Swaps in a nanobody against DNA polymerase III subunit beta

The target is DNA polymerase III subunit beta from Pseudomonadota, possibly just one domain of it.

Target sequence: MDKQDIINFLSEHKALLQARFGVQKIGLFGSYVREQQTPQSDIDIVVELVSDNTFQSFFELKEYLEAAFQAPVDLGVESSLKPVVAEQIKTEVVYA

Starting nanobody, numbered sequentially along the chain: QVQLVESGGGLVQAGGSLRLSCAASGFTISTDDVHWYRQAPGKEREWVAAIIGSGGSTHYADSVKGRFTISRDNAKNTVYLQMNSLKPEDTAVYYCNVNLISRAVGYAKYWGQGTQVTVSA

Computed backbone of the complex, before any changes:
Amino acid sequence: MDKQDIINFLSEHKALLQARFGVQKIGLFGSYVREQQTPQSDIDIVVELVSDNTFQSFFELKEYLEAAFQAPVDLGVESSLKPVVAEQIKTEVVYA
Amino acid sequence: QVQLVESGGGLVQAGGSLRLSCAASGFTISTDDVHWYRQAPGKEREWVAAIIGSGGSTHYADSVKGRFTISRDNAKNTVYLQMNSLKPEDTAVYYCNVNLISRAVGYAKYWGQGTQVTVSA
Repeated sequence: MDKQDIINFLSEHKALLQARFGVQKIGLFGSYVREQQTPQSDIDIVVELVSDNTFQSFFELKEYLEAAFQAPVDLGVESSLKPVVAEQIKTEVVYA
Repeated sequence: QVQLVESGGGLVQAGGSLRLSCAASGFTISTDDVHWYRQAPGKEREWVAAIIGSGGSTHYADSVKGRFTISRDNAKNTVYLQMNSLKPEDTAVYYCNVNLISRAVGYAKYWGQGTQVTVSA
């Protein structure tokens, strides 16, 4: 499972992710996007969500992605990131 | 090998109903996400509905919500799409789809051959 596998999965599931969790934007960053991942690497994902219960949707999305990938997912809401972290992510993020 | 076979399409007048079937072989649908898509001539393929995992939660595109119902019969290894209150804009080839991803295998997607639904005015 590599960068392109994850991007392909997210792209093909975008309609479902929007309908089920309120995902408006989803992107891959970190070691997977840089193709420097190890077997122990988390899959680093950023999202924007629009939902009646954003906390519940976030948790359920994280669980869904972890079940789908069979791997730990580090999920963050892009608009909630600290400015320094958000700027670092912008340099490498690949949106599905 | 994974195989998906759609059936149940046909010609129906607006306001009518059809039930599509997606019979699976080579894997068990009780634990996987199964999707319906449709594609009208000259248009991009459009997501319609999904039934998710062992819990069986269902999700729909806004354009079909309240009119279409997805369901699953695990004993027959088959997913259904009940389409009610059909409109001419529902005319399309309907496909079922399964996507698999894992660390060992990577990403794989499977599509059926499609079944034609034609809704006349």

All structures here, and the effect of every swap, are inferred from computer predictions rather than measured.

The starting nanobody is our reference. If I introduce Thr31→Ser, does binding go down?

Prediction: No, it holds about steady. Binder position 31 lies in the CDR1 loop, where neither threonine nor serine keeps a consistent contact with the target, so the missing methyl group probably has little to do. The reference stays.

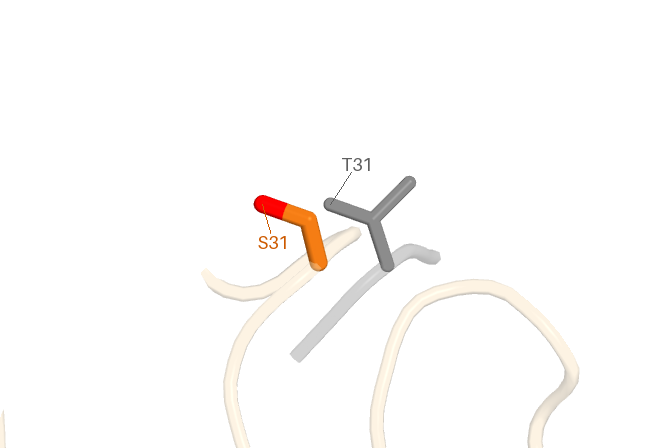
Thr31→Ser, with the old side chain gray and the new one orange; target residues, blue in close-ups, are too distant to appear here. Each close-up shows one of several predicted models, with close polar atoms joined by dashes; the description keeps to bonds found in a majority of the models.

I need a binder at least as good as the reference. Does the Ile101→Val design clear that bar?

Prediction: No, it falls short. Binder Ile101, in CDR3, nestles against target Met1, Asp5, Phe9 and Phe69, a largely hydrophobic patch. With valine, the nanobody has no reliable placement. Valine is also nonpolar and branched but one carbon smaller, which suggests that filling this space matters. Isoleucine stays.

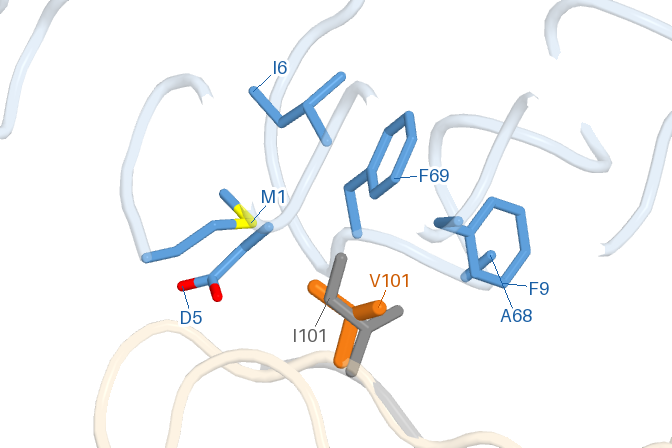
Ile101→Val among target Met1, Asp5, Phe9 and Phe69.

After Ser57→Ala, His59→Arg and Ile101→Thr, how well does this nanobody bind?

Prediction: Probably less well than before. In the reference's CDR2, Ser57 grazes target Arg20, while binder His59 lies against target Leu16 and Arg20 and hydrogen-bonds to the latter. The new contacts are too uncertain to read. A small, polar threonine plausibly suits the hydrophobic patch poorly, but the CDR2 swaps may share the blame. None is kept.

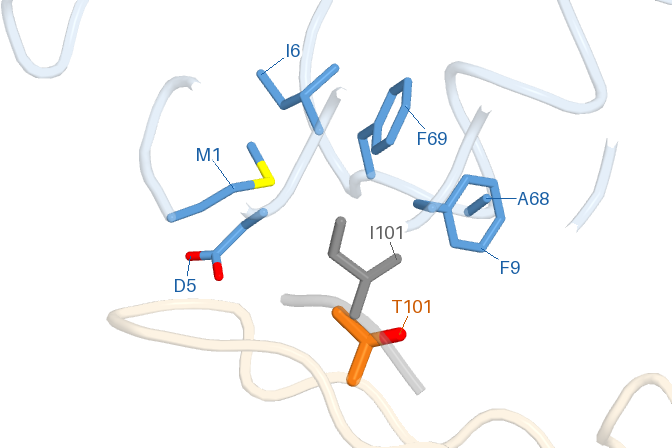
Ile101→Thr, laid onto the reference pose, near target Met1, Asp5, Phe9 and Phe69.

Does Arg103→Asn confer improved recognition of the target?

Prediction: No, recognition worsens. Binder Arg103, in CDR3, pairs its backbone with that of target Met1 and hydrogen-bonds to target Tyr32 and the backbone of target Ser41. The asparagine design settles into no convincing pose. Its short, neutral side chain probably cannot reach the same partners, and arginine is retained.

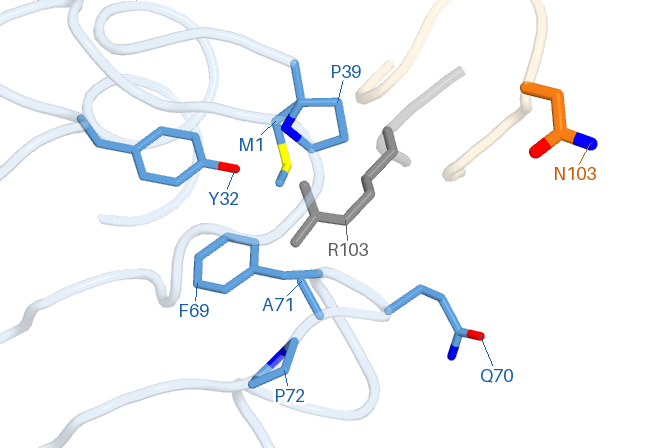
Arg103→Asn, laid onto the reference pose, near target Met1, Tyr32, Pro39 and Gln70.

Quick sanity check on His35→Trp: gain, loss, or wash?

Prediction: Loss. Binder His35, in CDR1, rests against target Leu16. Tryptophan can be a good partner for leucine, but here it leaves the complex uncertain, perhaps because its larger ring system lacks room. The swap is dropped.

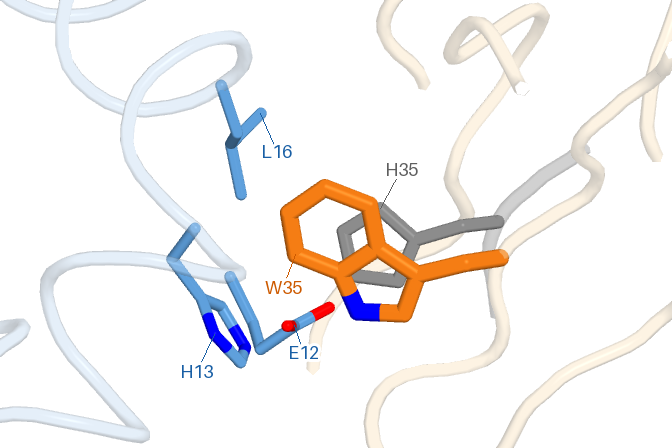
His35→Trp beside target Glu12, His13 and Leu16.

If I introduce Asn99→Gln, does binding go down?

Prediction: No, it stays about level. Binder Asn99, in CDR3, sits against target His13. Glutamine carries the same amide on a longer arm, adding a hydrogen bond to that histidine and a contact with target Glu12. The cost of ordering a more flexible side chain may offset these additions. The reference is unchanged.

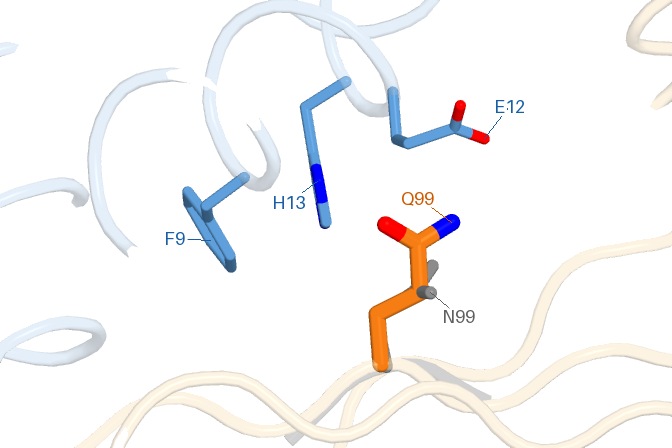
Asn99→Gln beside target Phe9, Glu12 and His13.

I need to at least match the reference. Does the design with Ile52→Leu, Ser57→Asp and Ser102→Arg manage that?

Prediction: Yes, it roughly matches it. In CDR2, binder Ile52 touches target Leu16, Arg20 and Tyr64, and leucine gives up the tyrosine. Binder Asp57 turns serine's glancing contact with target Arg20 into a salt bridge, while binder His59 loses its hydrogen bond to that arginine. In CDR3, Arg102 only brushes target Met1, as serine does, and binder Asn99 gains contact with target Glu12. Gains and losses may cancel, and these swaps are not carried forward.

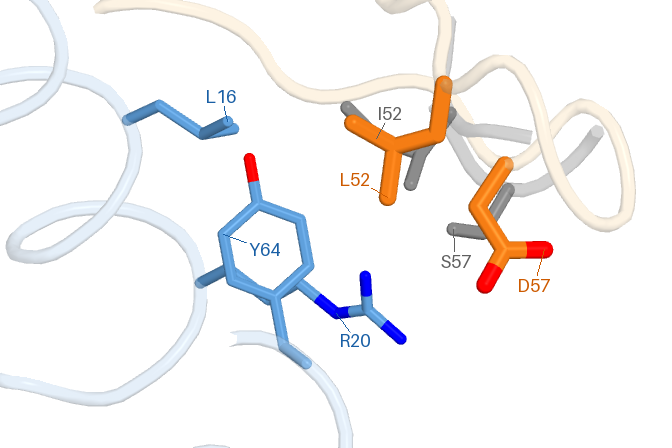
Ile52→Leu and Ser57→Asp with target Leu16, Arg20 and Tyr64.

After Ile101→Pro, Ser102→His and Tyr107→Ser, how well does this nanobody bind?

Prediction: Probably less well than the reference. There, binder Tyr107 lies along target Asp5, Asn8 and Phe9, adjoining the patch held by binder Ile101, while binder Ser102 skims target Met1. No dependable pose emerges after these CDR3 swaps. Serine removes an aromatic surface and proline may bend the loop, though neither effect can be separated from the histidine's. All are discarded.

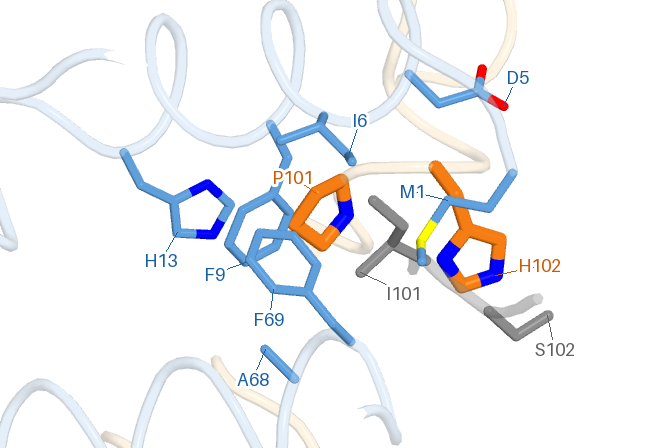
Ile101→Pro and Ser102→His, laid onto the reference pose, near target Met1, Asp5, Phe9 and Phe69.

Does Ser102→Thr improve recognition of the target?

Prediction: No, recognition worsens. Binder Ser102 has only a faint contact with target Met1, yet with threonine the nanobody's placement becomes doubtful. The contacts do not explain this, and bulk alone seems unlikely to, since arginine is tolerated here alongside other swaps. Serine stays.

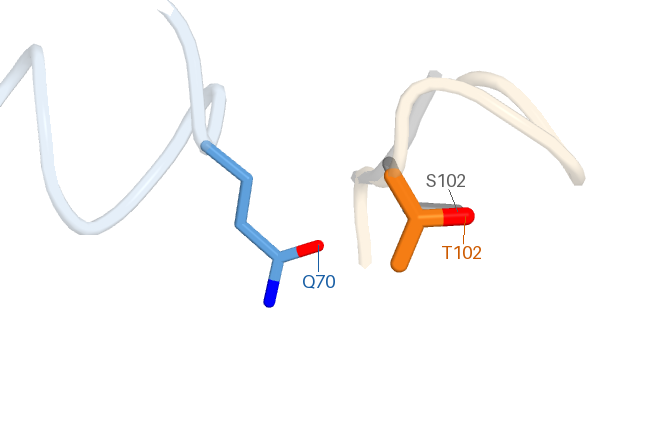
Ser102→Thr near target Gln70.

Quick check on Thr31→Ser, Val105→Glu and Lys109→Arg: gain, loss, or wash?

Prediction: A large gain, and this design becomes the reference. Binder positions 31 and 105 make no lasting target contact before or after. In CDR3, Arg109 keeps lysine's salt bridge to target Glu12 and also lies against that residue. Binder Tyr107 now touches and hydrogen-bonds to the same glutamate, and binder Asn99 gains a hydrogen bond to target His13. Arginine's broad, flat guanidinium group may help organize this polar cluster. Still, Thr31→Ser is the only one of these swaps tried alone, with little effect, and Glu105 could contribute indirectly.

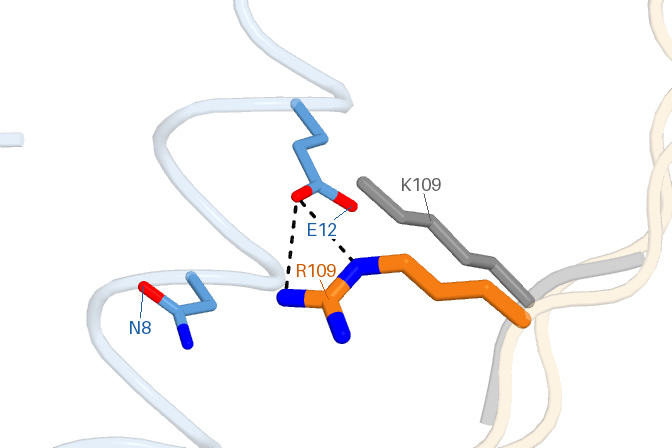
Lys109→Arg beside target Asn8 and Glu12.

If I introduce Ile101→Phe into this new reference, does binding go down?

Prediction: Yes, it drops sharply. Isoleucine's fit against target Met1, Asp5, Phe9 and Phe69 gives way to an unresolved arrangement. An aromatic ring might seem a natural partner for those phenylalanines, but together with the valine result, this points to a need for a particular size and shape. The reference stands.

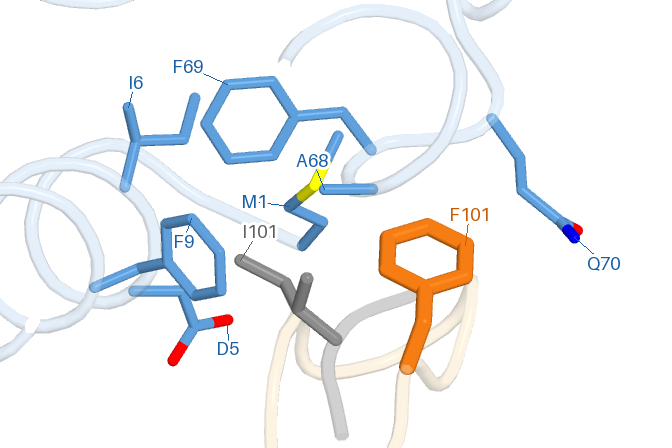
Ile101→Phe, laid onto the reference pose, among target Met1, Asp5, Phe9 and Phe69.

I need a binder at least as good as the reference. Does the Ala108→Arg design clear that bar?

Prediction: Yes, and surpasses it. Neither residue at this CDR3 position holds a persistent contact with the target, so the contacts offer no explanation. An effect on loop shape or local charge is possible. The design becomes the reference, carrying Arg108 along with Ser31, Glu105 and Arg109.

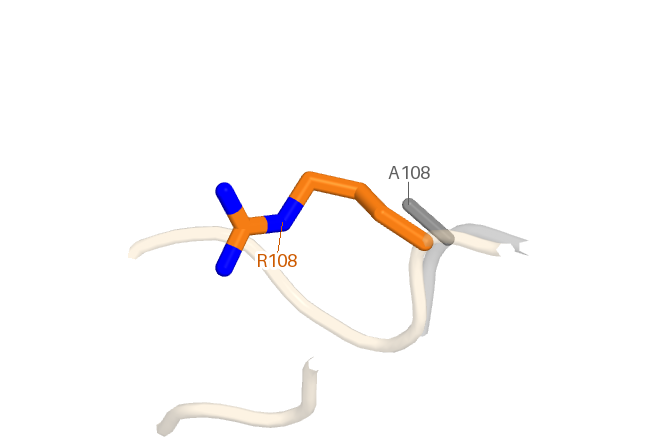
Ala108→Arg, with no target residue near enough to be drawn.

After Ile101→Val, Arg103→Lys and Tyr107→Phe, how well does this nanobody bind?

Prediction: Probably far less well than before. In the reference, binder Arg103 hydrogen-bonds to target Tyr32 and to the target backbone at Met1, Thr38, Pro39 and Ser41. The new design cannot be placed with confidence. Each swap looks conservative but removes something: lysine has fewer hydrogen-bond donors, phenylalanine lacks the hydroxyl available to target Glu12, and valine is already unfavorable alone. Their shares are unknown, and none is kept.

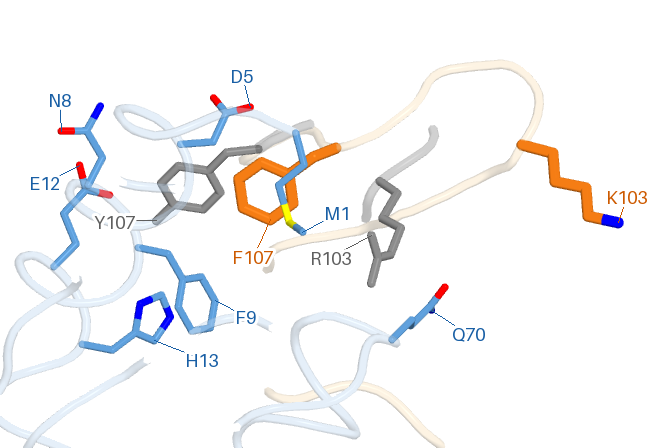
Arg103→Lys and Tyr107→Phe, laid onto the reference pose, near target Met1, Asp5, Asn8, Phe9 and Glu12.

Do Asn99→Tyr, Ile101→Asn and Tyr107→Arg confer improved recognition?

Prediction: No, recognition worsens greatly, and the nanobody adopts a different pose. Binder position 99 leaves target His13 for target Lys62, binder Asn101 finds no steady partner, and binder Arg107 merely grazes target Asp42. Losing both the isoleucine and the tyrosine that cover target Phe9 plausibly unseats CDR3, although the added bulk at 99 could also matter. The reference stays.

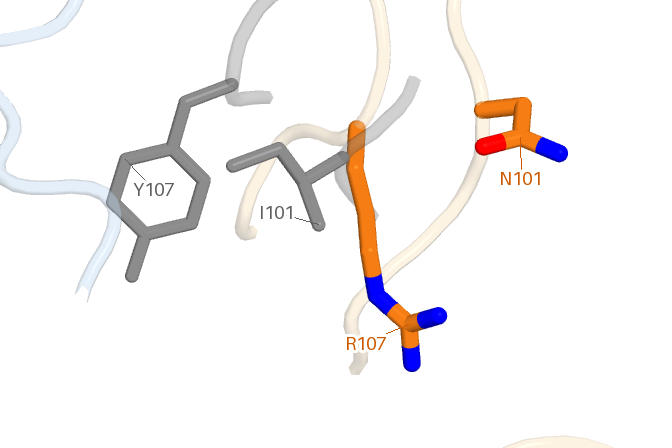
Tyr107→Arg and Ile101→Asn, with the old binder laid onto the new pose and no target residue near enough to be drawn.

Quick sanity check on Ile101→Arg: gain, loss, or wash?

Prediction: A large loss. A long, charged side chain replaces the isoleucine at the hydrophobic patch, and no trustworthy pose remains. Target Asp5 offers an opposite charge, but that probably cannot repay crowding arginine against target Met1, Phe9 and Phe69. The swap is rejected.

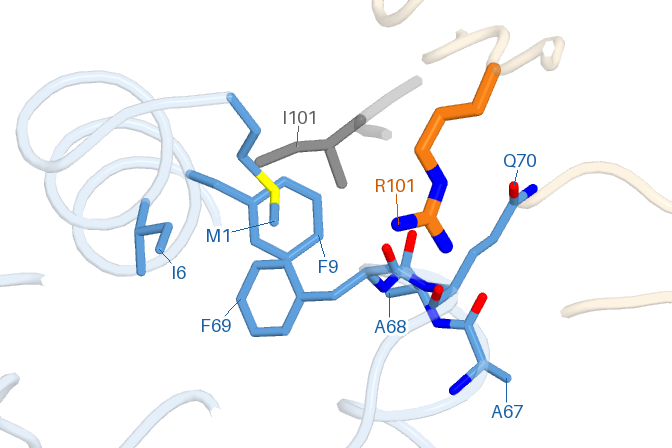
Ile101→Arg, laid onto the reference pose, near target Met1, Ile6, Phe9 and Phe69.

If I introduce Ile101→Leu, Arg103→Lys and Tyr107→Leu, does binding go down?

Prediction: Yes, it drops steeply. Binder Leu101 keeps target Met1, Phe9 and Phe69 but loses Asp5. Binder Lys103 keeps the backbone bonds to target Met1 and Pro39 and touches target Ala71, but releases target Tyr32, Thr38 and Ser41. Binder Leu107 still covers target Asp5, Asn8 and Phe9, and its backbone bonds to that aspartate, but it loses target Glu12. Binder Asn99 also loses its hydrogen bond to target His13. The thinner polar network is a plausible cause, though no single swap is isolated. All are dropped.

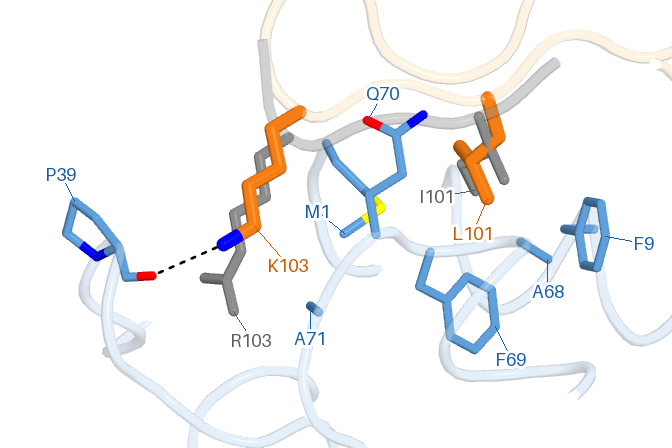
Arg103→Lys and Ile101→Leu with target Met1, Phe9, Pro39, Phe69 and Ala71.

I need to at least match the reference. Does the design with Asp32→Leu, Asn99→Asp and Arg109→Lys manage that?

Prediction: No, it falls far short. Binder position 32, in CDR1, has no stable target contact either way. Binder Asp99 touches target His13 without asparagine's hydrogen bond, while binder Lys109 retains both the contact and the salt bridge with target Glu12. Binder Tyr107 gains a backbone bond to target Asp5 but loses its bond to target Glu12, and binder His59 loses its bond to target Arg20. A new negative charge near target Glu12 may disturb the cluster, but any of the swaps could be responsible. The reference is kept.

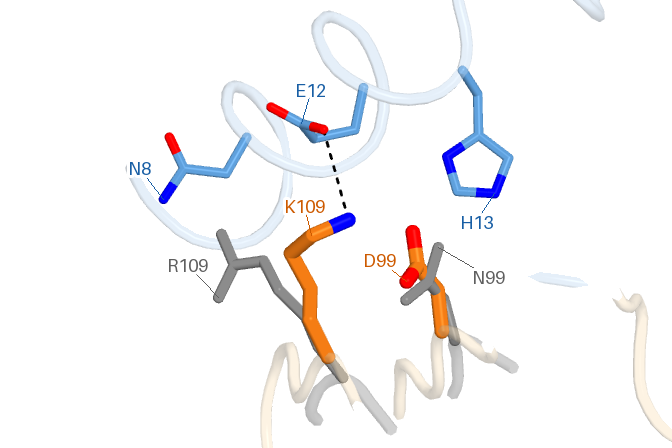
Asn99→Asp and Arg109→Lys beside target Asn8, Glu12 and His13.

The best design overall carries Thr31→Ser, Val105→Glu, Ala108→Arg and Lys109→Arg. It is predicted to bind far better than the starting nanobody, with a confidently modelled interface.

Final sequence: QVQLVESGGGLVQAGGSLRLSCAASGFTISSDDVHWYRQAPGKEREWVAAIIGSGGSTHYADSVKGRFTISRDNAKNTVYLQMNSLKPEDTAVYYCNVNLISRAEGYRRYWGQGTQVTVSA

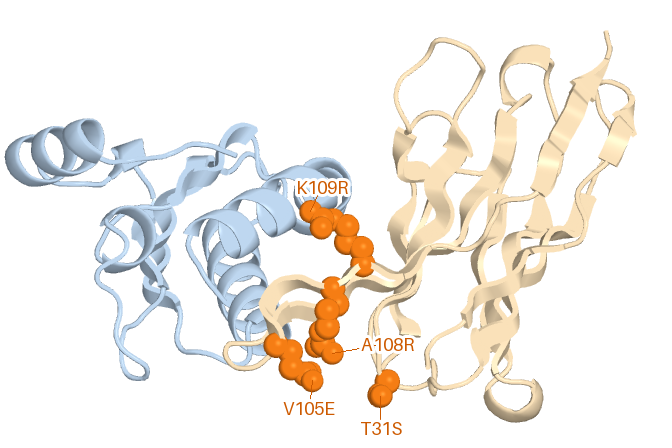
The whole final complex, with the target pale blue, the binder pale orange and the side chains that differ from the start as orange spheres.

The predictions favor a binder whose CDR3 combines a close hydrophobic fit with well-placed polar groups. They prefer isoleucine at 101 against target Met1, Phe9 and Phe69, and arginine at 103 reaching target Tyr32 and the loop backbone from Thr38 to Ser41. The favored combination also has binder Tyr107 lying along the target helix and sharing target Glu12 with binder Arg109, plus a neutral amide at binder position 99 facing target His13. Binder Arg108 helps for reasons the contacts do not reveal.

Elsewhere in the modelled interface, binder Trp47, Ile52 and His59 cover target Leu16 with rings and nonpolar surface. Binder His59, Asp33 and Tyr37 hydrogen-bond to target Arg20, Tyr64 and the backbone of Glu12, respectively. None of these binder positions is swapped alone, so their preferences are less certain.

The predictions argue against smaller, aromatic or positively charged replacements for binder Ile101, as well as asparagine at 103, tryptophan at 35 and threonine at 102. They also advise caution with conservative-looking swaps in CDR3, where adding or removing even a methyl group can lower predicted binding.